The target is a cytidine deaminase from Eubacteriales: MNNIDYKELIKKAIEARALAYVPYSNFRVGAAILTEDNSIYNGCNIENASYGATNCAERTAIFKAVSEGKTKIKAIAVIGRKDEFTYPCGICRQVIAEFADKDTIVILAKNIDEYEVKTLEEILPGAFTQKDLNI

The starting binder is a nanobody: EVQLVESGGGVVQPGGSLRLSCVASRISPDDFALAWYRQTPGNQRDWLATIVSGAPPQYADSVKGRFTVSRDNAKNTVYLQMNSLRPEDTALYYCRDEYYDYWGQGTLVTVSS

Modelled complex:
Amino acid sequence: MNNIDYKELIKKAIEARALAYVPYSNFRVGAAILTEDNSIYNGCNIENASYGATNCAERTAIFKAVSEGKTKIKAIAVIGRKDEFTYPCGICRQVIAEFADKDTIVILAKNIDEYEVKTLEEILPGAFTQKDLNI
Amino acid sequence: EVQLVESGGGVVQPGGSLRLSCVASRISPDDFALAWYRQTPGNQRDWLATIVSGAPPQYADSVKGRFTVSRDNAKNTVYLQMNSLRPEDTALYYCRDEYYDYWGQGTLVTVSS
Repeated sequence: MNNIDYKELIKKAIEARALAYVPYSNFRVGAAILTEDNSIYNGCNIENASYGATNCAERTAIFKAVSEGKTKIKAIAVIGRKDEFTYPCGICRQVIAEFADKDTIVILAKNIDEYEVKTLEEILPGAFTQKDLNI
Repeated sequence: EVQLVESGGGVVQPGGSLRLSCVASRISPDDFALAWYRQTPGNQRDWLATIVSGAPPQYADSVKGRFTVSRDNAKNTVYLQMNSLRPEDTALYYCRDEYYDYWGQGTLVTVSS
């Protein structure tokens, strides 16, 4: 935890945003995750003409990591519009929660120098308890 | 503080070419995230092109095929090569640091007969 380079993760998210496939909205989002073994995976949003087939940046990054056998996330950075913090949508928050703990770091960035650090619990309150993990 | 300095603007006839430069201080030559924008009076800045280390350049549809962004591997400099210029390309051209959200002062391009 205390060796997480927030700015490096934000840089990777910015790099991914540059490649976003957004012909319908022109709203580019990038994300980067840090796995438990300190590997970095990034992703951008990938739109589809069919409404339900659009894939968000966070899921793109996470599914790349999971496809390589990395199933534990320590941190995720998200960057969208230059003047706003971009929060993960409800579907993306639920996908993050599958592979992360409630104290997992969520970084909401405007740029490399302007960001807020939150926990997963802070952006998905009340849904992620020990009762949900008793199985 | 990051400083961006654009240059290379001027007056050119329709169909002509110009090459704009953006010199970026305090940014690693191998770690760039820079974009070009332009602005006409009374309008917001329009995105034109982005160049990021490790990724192919991206272009707005309005300039694709006419403009090319590139960088000098040895220097903190990004170029915008503008070909087949049209009167509607007349604008103040800016570079922007995508990592730190800094803008240069702009360089004026005028395309007229």

The site spans a target helix running through K11, I14, E15, R17, A18 and L19, plus neighbouring loops and strands that carry R28, K82, D83 and N111 to D113. Residues are numbered sequentially along each chain, not by an antibody scheme. Every structure and change in binding here is computed, not measured.

## Mutant 1

The changes are R96→L, E98→D, Y99→L and Y100→M, all in CDR3. Binder R96 lies against target K82, E98 forms a salt bridge with R17, Y99 grips the helix and I112, and Y100 rests on I112 and D113.

Predicted affinity is lower than the starting design's. No reliable pose emerges, and the loss cannot be assigned to any one change.

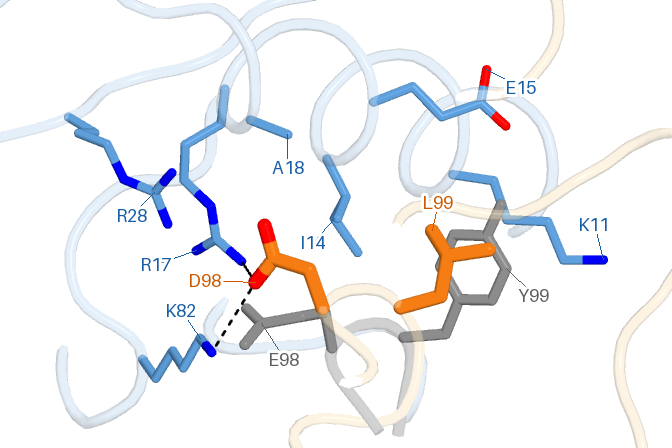
Y99→L and E98→D near target K11, I14, E15 and R17, with old side chains gray, new ones orange and target residues blue. In every panel, a dashed line is a polar contact in that particular model; a bond that most other predictions lack is treated as absent in the text.

## Mutant 2

R96→W alone replaces an arginine whose positive charge sits close to that of target K82.

The change improves predicted binding and enters the working design. W96 only grazes target R17, R28 and K82, but binder E98 gains a salt bridge to R28, while a few contacts elsewhere lapse. Relieving charge repulsion may help in this pose.

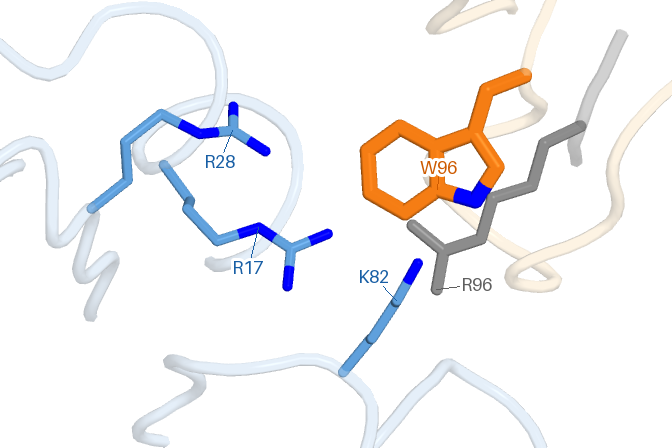
R96→W with target R17, R28 and K82.

## Mutant 3

D101→L replaces a CDR3 aspartate that now lies against target K82.

With leucine here, modelled affinity falls sharply and no convincing pose remains. The aspartate's modest contact does not explain so large a drop.

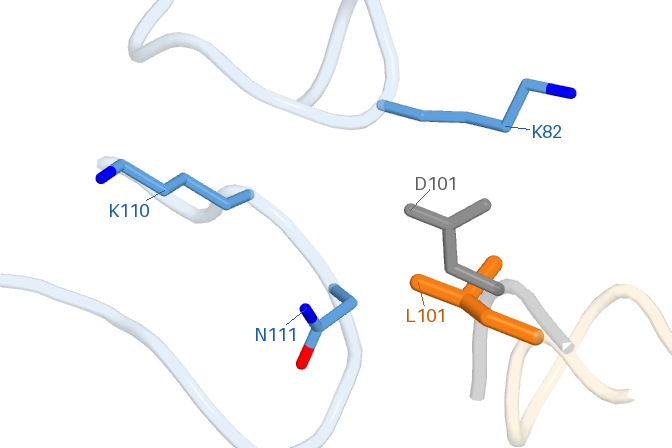
D101→L with target K82, K110 and N111.

## Mutant 4

This mutant combines Q58→I, Y99→N, Y100→S and D101→W. Binder Q58 touches target L19, the tyrosines cover the patch from K11 to D113, and D101 meets K82.

It is expected to bind much less strongly, with no dependable pose. Losing both aromatic rings is one plausible cause.

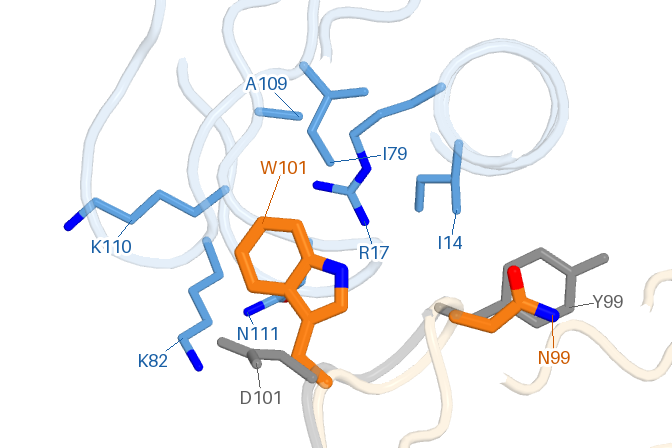
D101→W and Y99→N laid onto the earlier pose, near target I14, R17, K82 and N111.

## Mutant 5

D101→A trims the aspartate beside target K82 to a methyl group.

The predicted verdict is a badly impaired binder, with no settled pose. Alanine fares like leucine, so bulk alone is unlikely to be the problem.

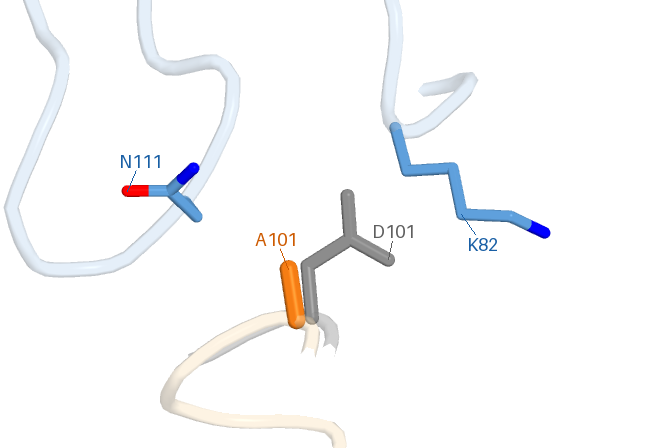
D101→A with target K82 and N111.

## Mutant 6

The changes are D31→K, V52→L and D101→G. Binder D31 pairs with target K11 but sits near the like-charged E15, V52 touches E15, and D101 touches K82.

The computed outcome is an improvement, and all three join the working design. L52 reaches target A18 as well as E15, while K31 and G101 make only glancing contact. Binder framework residue Y37 now hydrogen-bonds to R28 and leans on K82.

No single change can take the credit. Still, aspartate and glycine both accept backbone shapes that alanine and leucine disfavor, so position 101 may govern how the loop bends.

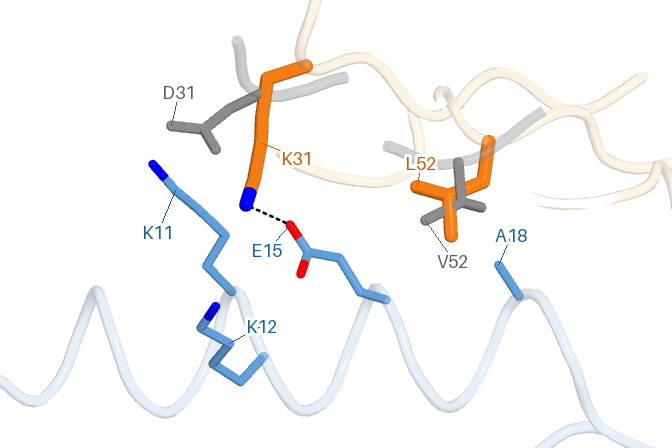
D31→K and V52→L with target K11, K12, E15 and A18.

## Mutant 7

Next come K31→R, Y99→F, Y100→V and G101→R. Binder K31 brushes target K11, and G101 brushes D83 and N111. Y99 hydrogen-bonds to E15, and Y100 covers I112 and D113.

Predicted affinity is far lower, and the pose becomes uncertain. Phenylalanine lacks tyrosine's hydrogen-bonding hydroxyl, but the other changes could matter as much.

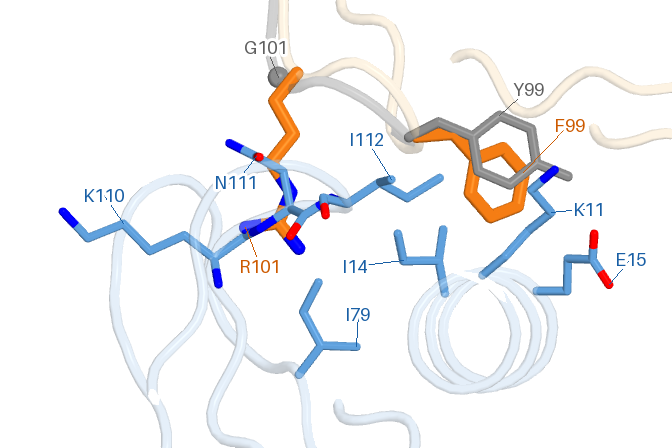
G101→R and Y99→F laid onto the earlier pose, near target I14, E15, N111 and I112.

## Mutant 8

This mutant carries T50→S, A55→G, W96→L and Y99→E. Binder T50 touches target A18 and hydrogen-bonds to R28, A55 skims L19, W96 meets R17 and K82, and Y99 lies across the helix.

The set greatly weakens predicted binding and leaves no credible pose. Every side chain shrinks, which probably costs packing.

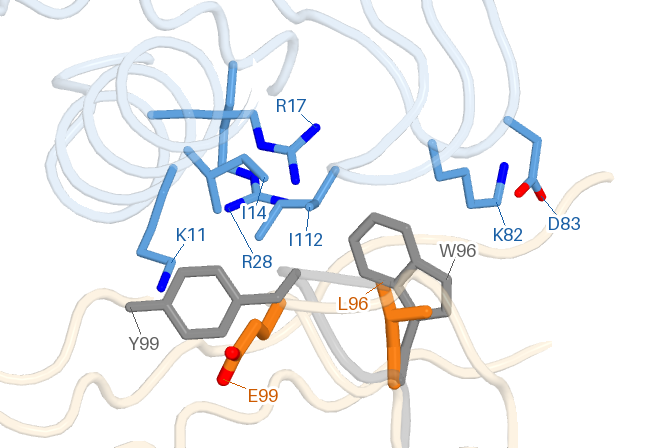
Y99→E and W96→L laid onto the earlier pose, near target K11, I14, R17 and K82.

## Mutant 9

The changes are K31→A, Q58→Y, Y99→G and G101→Y. The old residues lie, respectively, by target K11, L19, the I14 and I112 patch, and D83 and N111.

Modelled affinity drops steeply, and the binder cannot be placed reliably. Tyrosines added elsewhere apparently cannot offset stripping position 99, though they may do harm themselves.

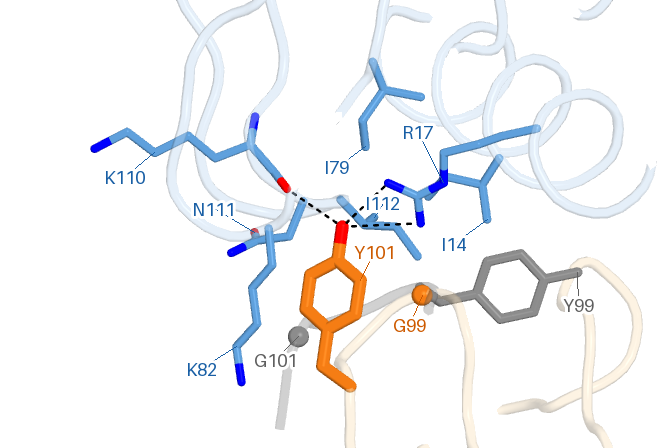
Y99→G and G101→Y near target I14, K82, N111 and I112.

## Mutant 10

Here T50→N and L52→V accompany Y99→R. Binder T50 contacts target A18 and R28, L52 covers E15 and A18, and Y99 bonds to E15.

This version is expected to bind far less strongly and has no clear pose. Arginine could pair with E15, but may be a poor substitute for a ring against isoleucines. Its effect is not isolated.

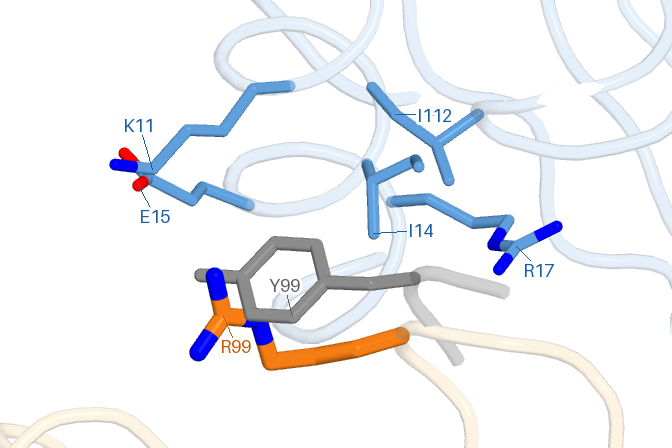
Y99→R with target K11, I14, E15, R17 and I112.

## Mutant 11

W96→R restores the original residue where tryptophan rests on target R17 and K82.

The predicted verdict is an improved binder, which becomes the working design. R96 still lies against K82 and is near the like-charged R17, but now forms a salt bridge with target D83. The changes from mutant 6 may have shifted the interface enough to bring that acid within reach. A residue's value depends on its surroundings, so reversions are worth testing.

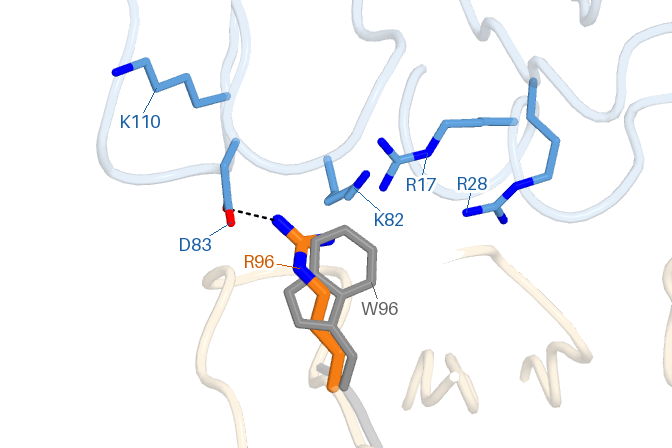
W96→R with target R17, R28, K82 and D83.

## Mutant 12

The changes are K31→R, T50→V and E98→Y. Binder K31 now pairs with target E15, T50 hydrogen-bonds to R28, and E98 bridges to both R17 and R28.

The computed outcome is a steep decline, without a trustworthy pose. Valine lacks the hydroxyl and tyrosine the negative charge, so the likely cost is leaving these target arginines short of partners.

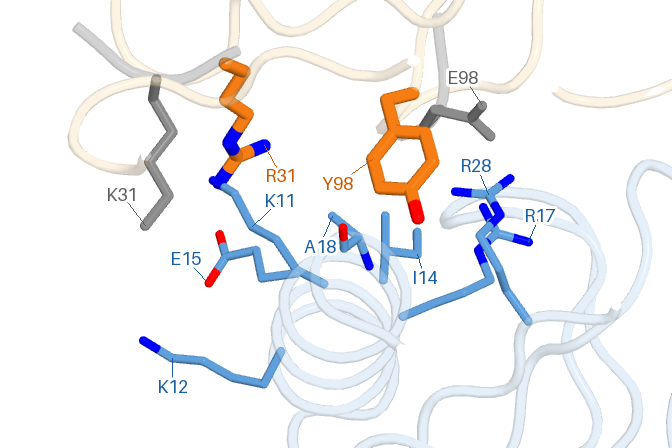
K31→R and E98→Y laid onto the earlier pose, near target K11, E15, R17 and R28.

## Mutant 13

This mutant combines S28→D, A33→V, A55→Y and Q58→K. Binder S28 and A33 have no steady target contact, while A55 skims target L19 and Q58 rests on it.

Predicted affinity is higher, and all four are carried forward. Y55, K58 and now L52 surround L19. V33 lightly touches the helix, and D28 still makes no steady contact. Better burial of the hydrophobic L19 is a likely reason, although no change is tested alone.

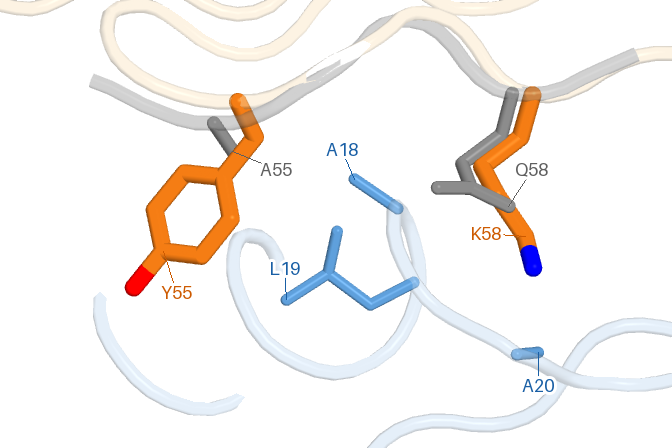
Q58→K and A55→Y with target A18, L19 and A20.

## Mutant 14

Y99→E is made alone. The tyrosine lies against target K11, I14, E15 and I112, hydrogen-bonds to E15, and pairs backbone to backbone with I112.

The change severely weakens predicted binding, and no reliable pose is found. Glutamate probably loses the ring's packing while putting a negative charge beside E15.

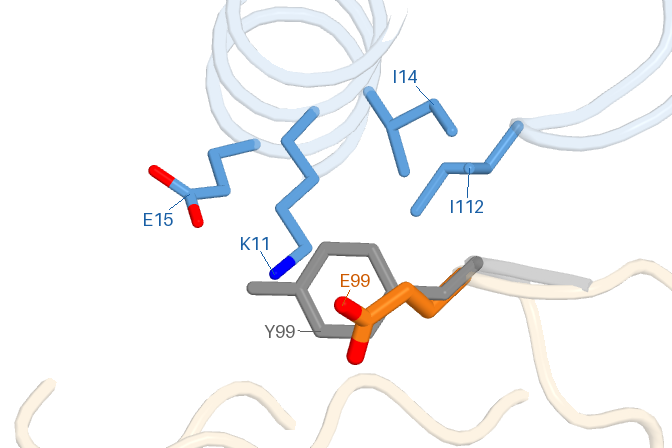
Y99→E laid onto the earlier pose, with target K11, I14, E15 and I112.

## Mutant 15

Y99→Q puts a neutral amide in place of the same tyrosine, between the target helix and I112.

Modelled affinity plunges, and the pose is again unresolved. Charge repulsion therefore cannot be the whole explanation at this position. Tyrosine's combination of ring and hydroxyl seems to matter.

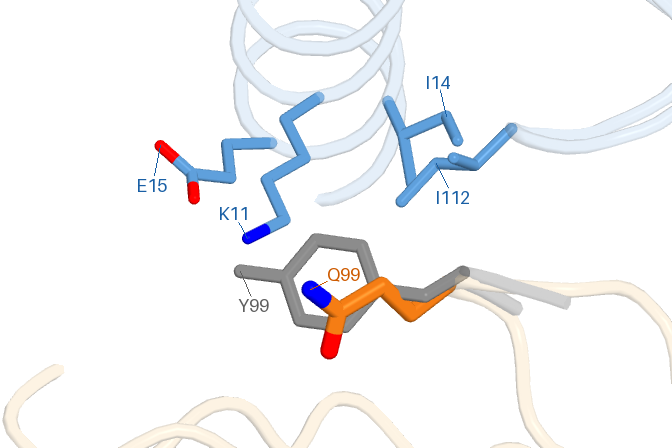
Y99→Q laid onto the earlier pose, with target K11, I14, E15 and I112.

## The resulting design

The best design is mutant 13: EVQLVESGGGVVQPGGSLRLSCVASRIDPDKFVLAWYRQTPGNQRDWLATILSGYPPKYADSVKGRFTVSRDNAKNTVYLQMNSLRPEDTALYYCRDEYYGYWGQGTLVTVSS

It differs from the start by S28→D, D31→K, A33→V, V52→L, A55→Y, Q58→K and D101→G. It is predicted to bind far better, with a confidently modelled interface.

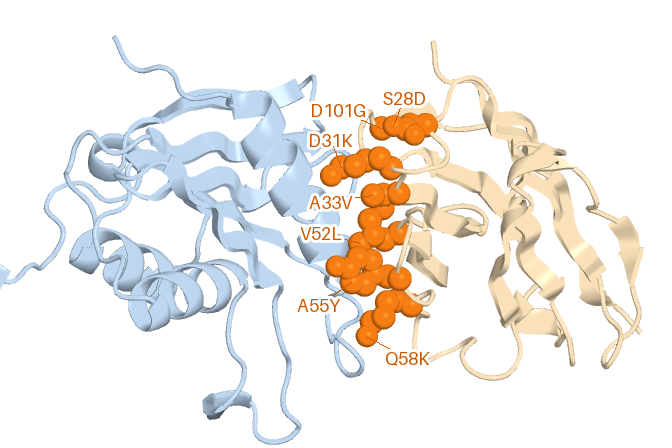
The final complex, with the target pale blue, the binder pale orange and the changed side chains as orange spheres.

## What this target wants

The predictions favor tyrosine at binder position 99, against target I14, E15 and I112, with Y100 beside it. They favor an acid at 98 for target R17 and R28, and a hydroxyl at 50 for R28, although those positions were changed only in combination.

In the final setting, arginine at 96 suits target D83, and lysine at 31 pairs with E15. Side chains with ample nonpolar surface at 52, 55 and 58 enclose L19, while framework Y37 and W103 flank K82.

The predictions argue against replacing Y99, stripping the partners of the target arginines, or putting alanine or leucine at 101, where only aspartate and glycine appear in well-placed designs.